Interviewer: The binder covers a surface of strands and adjoining loops on a gamma-butyrobetaine hydroxylase-like N-terminal domain-containing protein from Roseobacteraceae. The target sequence, possibly a single domain, is: MIDCLSATPDCRALIVEWKDGATSQLPAAMLRREARDAYSTRARIDHGEIKVADGLTITNLVQVGAAGVNVHFSDGHDRAVYPFVYLRELSDQYGNQLTTAAPQQRAG

The starting antibody Fv is: VH: QVQLVQSGAEVKKPGASVKVSCKASGYTFTDYGIHWVRQAPGQGLEWMGNIYIGPGQINYAEKFKNRVTMTRDTSISTAYMELSRLRSDDTAVYYCARLDPRTGDSYWGQGTLVTVSS VL: DIVMTQSPLSLPVTPGEPASISCRSSQNLVGLVNDKLLEWYLQKPGQSPQLLIYKRSKRASGVPDRFSGSGSGTDFTLKISRVEAEDVGVYYCFQSSITSSTFGQGTKVEIK

Predicted complex (target, then binder):
Amino acid sequence: MIDCLSATPDCRALIVEWKDGATSQLPAAMLRREARDAYSTRARIDHGEIKVADGLTITNLVQVGAAGVNVHFSDGHDRAVYPFVYLRELSDQYGNQLTTAAPQQRAG
Amino acid sequence: QVQLVQSGAEVKKPGASVKVSCKASGYTFTDYGIHWVRQAPGQGLEWMGNIYIGPGQINYAEKFKNRVTMTRDTSISTAYMELSRLRSDDTAVYYCARLDPRTGDSYWGQGTLVTVSS
Amino acid sequence: DIVMTQSPLSLPVTPGEPASISCRSSQNLVGLVNDKLLEWYLQKPGQSPQLLIYKRSKRASGVPDRFSGSGSGTDFTLKISRVEAEDVGVYYCFQSSITSSTFGQGTKVEIK
């Protein structure tokens, strides 16, 4: 499903290289807001949203089983786990913006 | 065009500190990290650490983490590396570099010779 | 920190002949999440390092196709199919990750 997971040069986004040849770029801030771990779920219950620090970065990537990744963030949150199928969902929703929405050169 | 211009050569005594600057131009400074690499005379390249400029996140090589401080000033597009408690074996050329191993971007400063002698 | 070990450390060559440099990492560099990005650099005499190969096998812009990289797991190889006089210098393998990066010791290539 995935060939490689890495971070952008400024660590502000996750780069997903898919086996079908596509590449997605998922902002760290979006990943943090969309985290599904118990601590993030509790934060949404308690505060209605996940507050994301300005300039949030990815500080580590750790594989979880055969089909997931644990993403660590510069705010100290290290509990977020993303199944690869969930990364595909997020990619379909958010990761296409660089390839489809460029104002000058790309109509969509 | 991407350029990294470093401060000039320095001579220091053992026990002192040195701060090397690296001024970036030709790109958006905050979008990238800056790496620091040194090379003692006749020796190989040695990675010292990096700083992701926008967020200010820093990673130090274990060998240097107790003596090195990496900083930046985004208002003048400049990164800094400070090495303290200098020893004679810290004599080296110190490079800053903007490296992107995914895309193959590799831009190096001209190097700064730091000489540590009594 | 990952240790990168190069072999040989000195490589005298005759122009027109092939050359091969090995690099071994202390940890697996190939995987979905832990795909440490392996590079090869050349430092010509009196110059800053220049990138030859990134992502284990991709040539950097302007690098001649006589240079090729290969390998997986912990074992990586840089090959020069026909050495030219301008290829003299020290070759380094380099791995990078979000948290750390490491150079190999270097392999000095010189005309014999």
């Amino acid at each position: 499903m995935i060939d490689c997971l890495s971070a952008t040069p400024d660590c502000r986004a996750l780069i997903v290289e898919w086996k079908d040849g596509a590449t997605s770029q998922l902002p760290a801030a979006m990943l943090r807001r969309e985290a599904r771990d118990a601590y993030s779920t509790r934060a949404r219950i308690d505060h209605g949203e996940i507050k994301v620090a300005d300039g949030l970065t990815i500080t580590n990537l750790v594989q979880v089983g055969a089909a997931g990744v644990n993403v660590h963030f510069s705010d100290g949150h290290d509990r977020a786990v993303y199944p690869f199928v969930y990364l595909r969902e997020l990619s379909d929703q958010y990761g296409n913006q660089l390839t489809t929405a460029a104002p000058q050169q790309r109509a969509g | 065009q991407v350029q990294l211009v470093q401060s000039g050569a320095e001579v220091k005594k053992p026990g002192a500190s040195v701060k090397v600057s690296c001024k970036a131009s030709g790109y958006t400074f905050t979008d990238y990290g800056i790496h620091w690499v040194r090379q003692a005379p006749g020796q190989g390249l040695e990675w010292m650490g990096n700083i992701y400029i926008g967020p200010g996140q820093i990673n130090y090589a274990e060998k240097f983490k107790n003596r090195v401080t990496m900083t930046r000033d985004t208002s003048i597009s400049t990164a800094y590396m400070e090495l303290s408690r200098l020893r004679s074996d810290d004599t080296a050329v110190y490079y800053c570099a903007r490296l992107d191993p995914r895309t193959g971007d590799s831009y190096w400063g001209q190097g700064t010779l730091v000489t540590v002698s009594s | 920190d990952i240790v990168m070990t190069q072999s040989p450390l000195s490589l005298p060559v005759t122009p027109g002949e092939p050359a091969s440099i090995s690099c071994r990492s202390s940890q697996n560099l190939v995987g979905l999440v832990n795909d440490k990005l392996l590079e090869w650099y050349l430092q010509k005499p009196g110059q800053s390092p220049q990138l030859l190969i990134y992502k284990r096998s991709k040539r950097a812009s302007g690098v001649p196709d006589r240079f090729s990289g290969s390998g997986s797991g912990t074992d990586f190889t840089l090959k020069i199919s026909r050495v030219e006089a301008e290829d003299v210098g020290v070759y380094y393998c380099f791995q990078s990750s979000i948290t750390s990066s490491t150079f190999g010791q270097g392999t000095k290539v010189e005309i014999k």

How do they meet?

Designer: VH lies over the Pro9 to Cys11 loop and Thr57, while VL covers strand residues including Leu5 and Leu61. Binder residues carry VH or VL, numbered sequentially along each chain; the rest are the target's. All structures and outcomes here are model predictions, not experimental findings.

Interviewer: The first round is VL Asp35Tyr, at an aspartate with no steady target contact. Does it weaken the hold?

Designer: No, the predicted hold becomes far firmer, making this the running best. The tyrosine rests against Leu5 and Gln63, probably covering greasy surface that suits a ring better than a short, charged side chain.

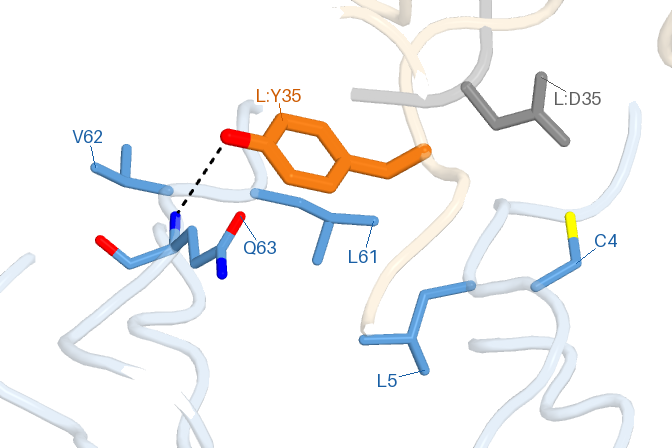
VL Asp35Tyr near Leu5, Leu61 and Gln63, with the old side chain gray, the new orange and target residues blue. Dashes in these pictures mark polar contacts in a single prediction; the text follows the consensus of the predictions, so the two can differ.

Interviewer: Next come VH Leu99Trp, at a residue without steady contact, and VL Tyr35Asp, at the ring against Leu5 and Gln63. Is the binder improved?

Designer: It appears not; predicted binding worsens. The tryptophan finds no lasting contact, and the aspartate hydrogen-bonds to Leu61's backbone. Losing the ring is a plausible cause, though the tryptophan may contribute.

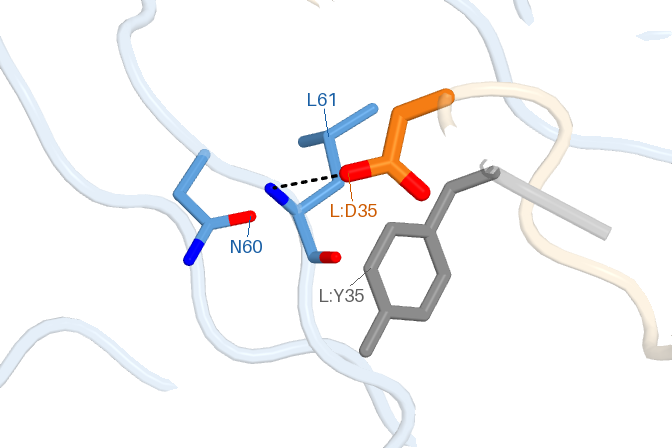
VL Tyr35Asp near Asn60 and Leu61, with the old binder superimposed on the new pose.

Interviewer: VH Arg102Val replaces an arginine lying against Ile15. Should I worry about binding?

Designer: No, the model leaves it about the same, and the running best stands. Valine only grazes Ser6 and Glu17, suggesting the Ile15 contact contributes little in this design.

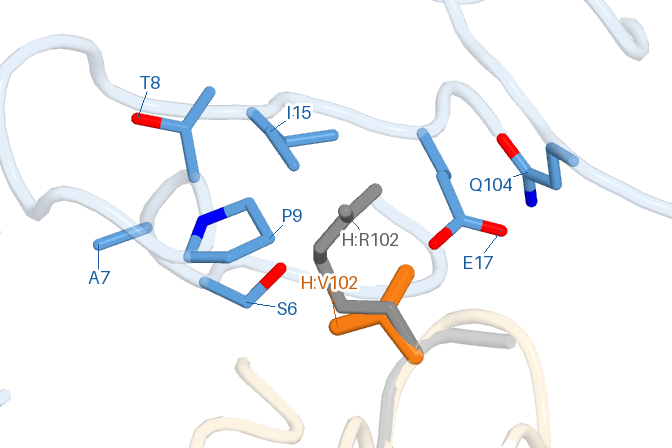
VH Arg102Val near Ser6, Ile15 and Glu17.

Interviewer: Rate VH Asp100Glu with VL Val30Gly for affinity. The aspartate brushes Pro9, and the valine has no steady contact.

Designer: Positive, the model predicts, and both enter the running best. The glutamate still brushes Pro9, and the glycine skims Gln63. Elsewhere, VL Asn34 gains hydrogen bonds to Asp3's backbone and VH Arg102 settles against Glu17. The loops may fit better, but neither substitution can be credited alone.

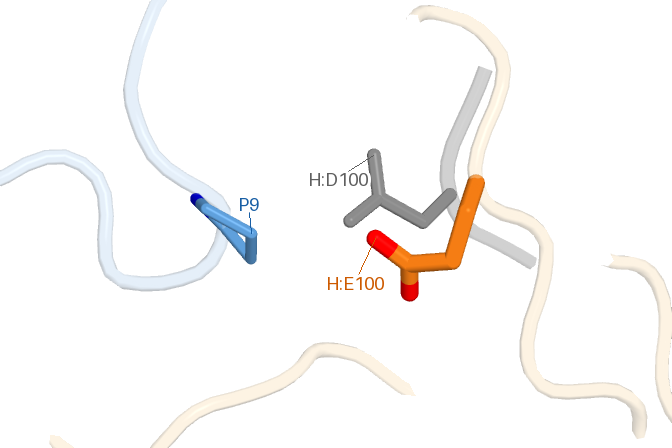
VH Asp100Glu beside Pro9.

Interviewer: VL Tyr35 now touches Leu5, Gln63 and Val69 and hydrogen-bonds to Gly68's backbone. Does VL Tyr35Asp alone reduce the hold?

Designer: Yes, the predicted hold is reduced. Aspartate makes no stable contact, the binder repositions, and VL Asn34 loses a backbone bond to Asp3. The ring seems to help anchor this loop.

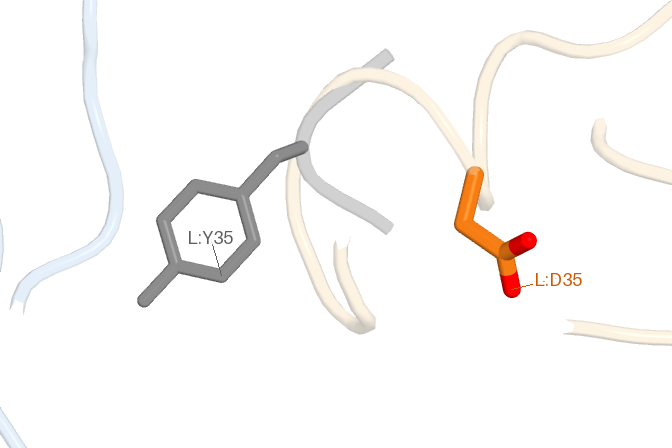
VL Tyr35Asp, with the old binder superimposed on the new pose.

Interviewer: VH Gly54 just brushes Arg12. Does VH Gly54Glu improve the binder?

Designer: It appears not; predicted binding is far worse. Glutamate skims Asp10 and Arg12 without forming a salt bridge, and VH Gln57 loses its hydrogen bond to Ile58's backbone. The loop may need glycine's flexibility, or Asp10 may repel the acid.

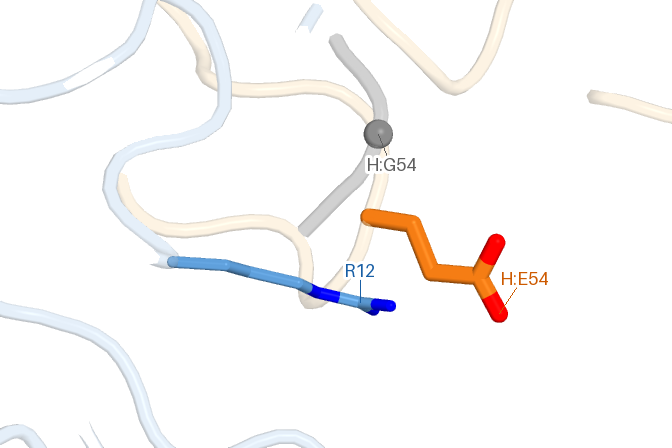
VH Gly54Glu beside Arg12.

Interviewer: VH Pro55 rests on Thr57. Might VH Pro55Asp wreck binding?

Designer: Yes, binding is predicted to worsen greatly. The model cannot place this binder reliably, so there are no contacts to interpret. Proline restricts the backbone and may maintain the loop's shape.

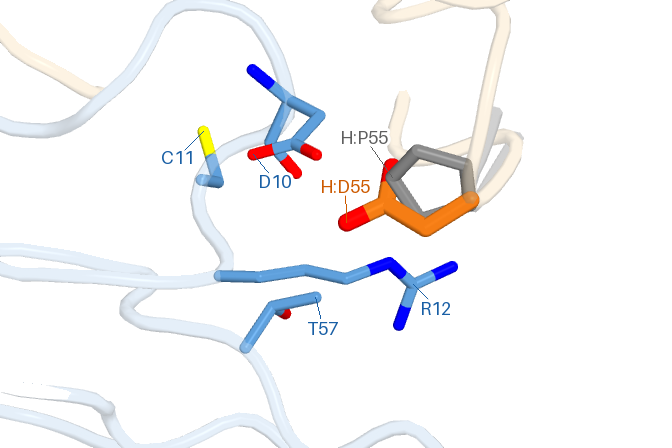
VH Pro55Asp overlaid on the earlier pose, near Asp10, Cys11, Arg12 and Thr57.

Interviewer: Rate VH Pro55Tyr with VL Leu32Asn. The proline meets Thr57, and the leucine grazes Ile2, Asp3 and Lys19.

Designer: Strongly negative, by prediction. The tyrosine leans on Asp10, the asparagine grazes Ile2 and Asp3, and VH Gln57 loses its hydrogen bonds to Thr57 and Ile58. That fits a need for proline, although the asparagine's share is unknown.

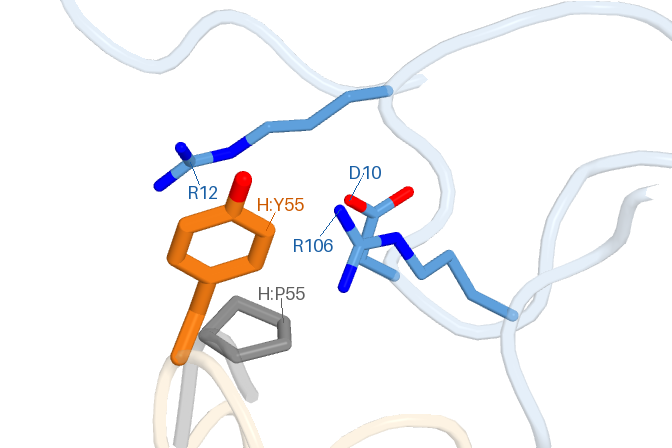
VH Pro55Tyr near Asp10 and Arg12, with the old binder superimposed on the new pose.

Interviewer: VH Gln57 hydrogen-bonds to Thr57 and Ile58's backbone, and VL Thr99 touches Asn60. Do VH Gln57Met and VL Thr99His loosen the hold?

Designer: Yes, the modelled hold is far weaker. Methionine lies against Cys11 and Thr59, histidine hardly reaches Thr59 and Asn60, and the binder sits differently. Methionine cannot reproduce the amide's hydrogen bonds, but either substitution could be responsible.

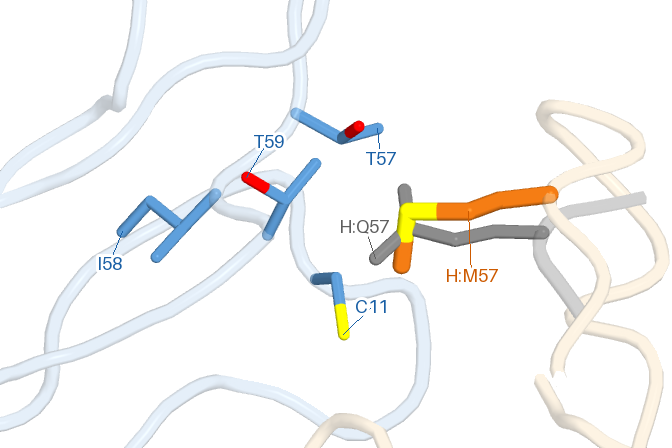
VH Gln57Met near Cys11, Thr57, Ile58 and Thr59.

Interviewer: VH Asp31Ser removes an acid near the like-charged Asp10, while VH Gln57Trp replaces that hydrogen-bonding glutamine. Is this an improvement?

Designer: It appears not; predicted binding falls steeply, and no trustworthy arrangement emerges. Any relief of repulsion may be outweighed by losing the glutamine, but the two effects cannot be separated.

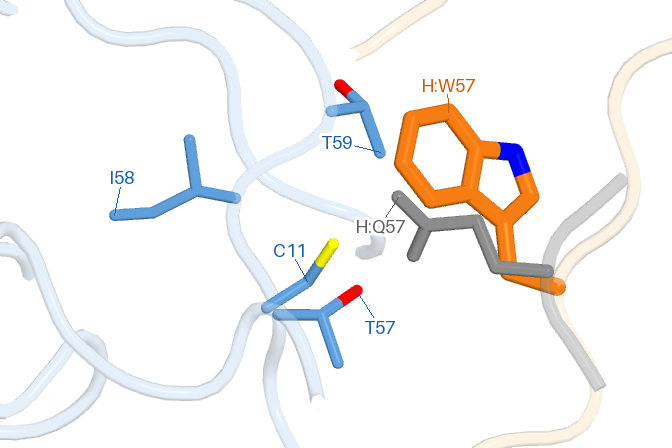
VH Gln57Trp near Cys11, Thr57, Ile58 and Thr59.

Interviewer: VL Leu32 makes only glancing contact with Ile2, Asp3 and Lys19. Is VL Leu32Thr cause for worry?

Designer: No, predicted binding hardly moves, and the running best stays. Threonine skims the same residues, though VL Val33 loses touch with Leu5. This side chain seems peripheral, which points tentatively to VH Pro55Tyr as the trouble in the pair containing VL Leu32Asn.

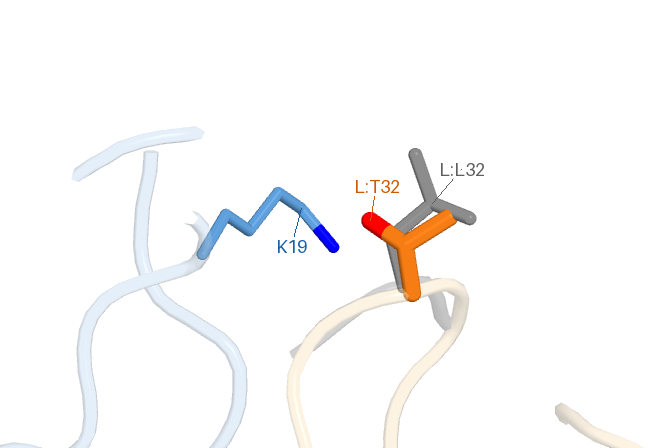
VL Leu32Thr beside Lys19.

Interviewer: Rate VH Arg102Met with VL Ile98Tyr. The arginine touches Ile15 and forms a salt bridge with Glu17; the isoleucine sits against Ala7, Thr59, Asn60 and Leu61.

Designer: Negative, according to the model. Methionine contacts Cys4, Ser6, Ile15 and Glu17 but cannot pair charges. Tyrosine reaches Cys11 and hydrogen-bonds to Ile58's backbone, leaving Asn60 and Leu61. The new contacts apparently fail to repay the losses, though which loss matters is unclear.

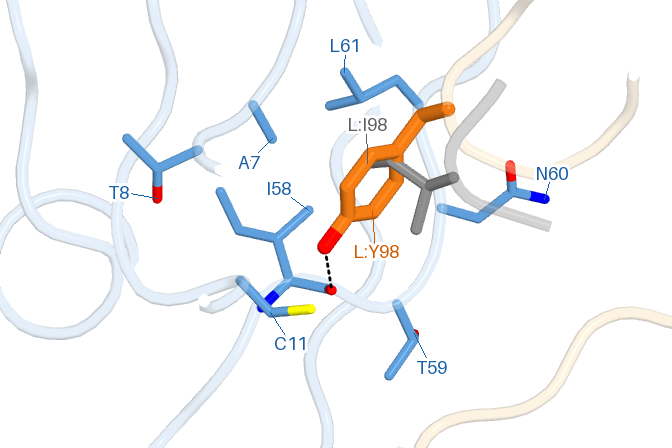
VL Ile98Tyr near Ala7, Cys11, Ile58, Thr59 and Leu61.

Interviewer: Does VL Ile98Leu alone, at that site against Ala7 and Thr59 through Leu61, reduce the hold?

Designer: Yes, the computed hold weakens. Leucine trades Leu61 for Ile58, and VL Asn34 and VL Tyr35 lose hydrogen bonds to the backbones of Leu5 and Gly68. Both replacements here abandon Leu61, so isoleucine's branching near the backbone probably fits this surface better.

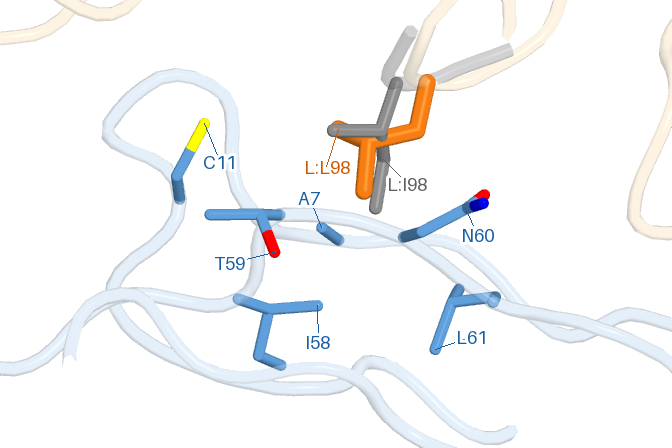
VL Ile98Leu near Ala7, Ile58, Thr59, Asn60 and Leu61.

Interviewer: VL Tyr35 contacts Leu5, Gln63 and Val69 and bonds to Gly68's backbone. Is the binder improved by VL Tyr35Phe?

Designer: It appears not; predicted binding is about the same, so tyrosine stays. Phenylalanine gives up the hydrogen bond, keeps the other contacts and adds Phe84. Given aspartate's results, the ring seems to matter more than the hydroxyl.

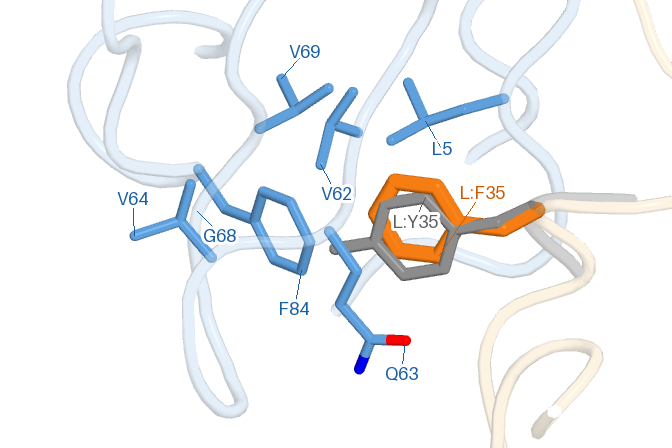
VL Tyr35Phe near Leu5, Gln63, Gly68, Val69 and Phe84.

Interviewer: VH Tyr52 leans on Cys11. Should VH Tyr52Ala concern me?

Designer: Yes, binding is predicted to be much worse. Alanine scarcely reaches Pro9, the binder moves, and VL Asn34 loses its bonds to Asp3. The ring likely braces the binder against the target's loop.

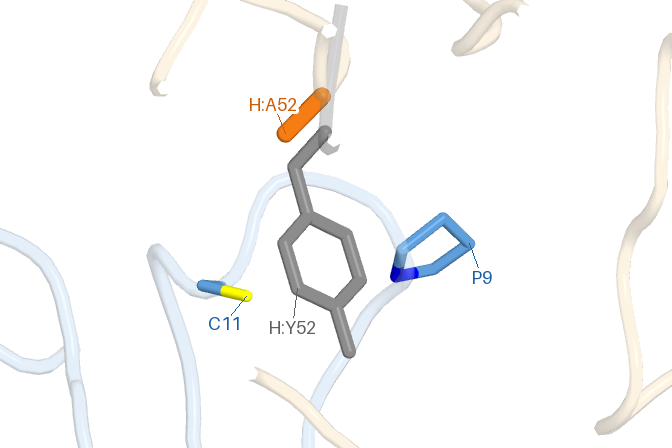
VH Tyr52Ala near Pro9 and Cys11.

Interviewer: Rate VH Gln57Tyr with VH Arg102Gln. The glutamine bonds to Thr57 and Ile58, while the arginine touches Ile15 and pairs with Glu17.

Designer: Heavily negative, the model predicts. Tyrosine rests on Thr59, the new glutamine hydrogen-bonds to Ser6, and the binder settles differently. Both original sets of polar contacts disappear. Since valine was tolerated at VH 102, I suspect VH Gln57Tyr more, but that round used an earlier design.

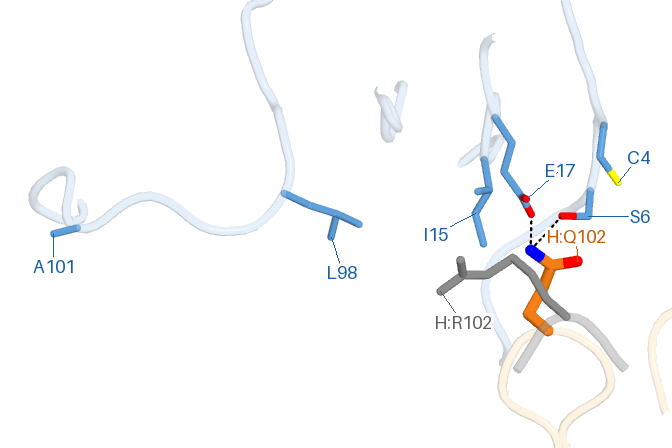
VH Arg102Gln near Cys4, Ser6, Ile15 and Glu17.

Interviewer: Which design is best overall?

Designer: The one carrying VL Asp35Tyr, VL Val30Gly and VH Asp100Glu. Its interface is confidently modelled, and its predicted binding is far better than at the start. Its sequence is: VH: QVQLVQSGAEVKKPGASVKVSCKASGYTFTDYGIHWVRQAPGQGLEWMGNIYIGPGQINYAEKFKNRVTMTRDTSISTAYMELSRLRSDDTAVYYCARLEPRTGDSYWGQGTLVTVSS VL: DIVMTQSPLSLPVTPGEPASISCRSSQNLGGLVNYKLLEWYLQKPGQSPQLLIYKRSKRASGVPDRFSGSGSGTDFTLKISRVEAEDVGVYYCFQSSITSSTFGQGTKVEIK

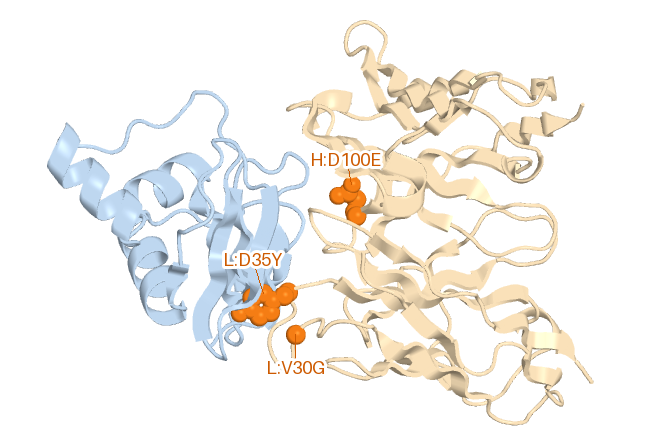
The final complex, with the target pale blue, the binder pale orange and side chains differing from the start as orange spheres.

Interviewer: What does this target want from a binder?

Designer: The predictions favor an aromatic ring at VL 35 over Leu5, Gln63 and Val69, isoleucine at VL 98 against Ala7 and Leu61, and tyrosine at VH 52 against Cys11. They favor glycine at VH 54, proline at VH 55 and, less certainly because it only changes in pairs, a hydrogen-bonding glutamine at VH 57.

The best model also has VL Asn34 bonded along the backbone of Asp3 and Leu5, with VL Lys55 and VH Arg102 pairing with Glu17, although the arginine is not shown to be essential. VL Gly30 and VH Glu100 are favored as a pair, and VL 32 tolerates threonine. The predictions argue against acids at VL 35, VH 54 or VH 55, shrinking VH 52 to alanine, and even the modest swap to leucine at VL 98.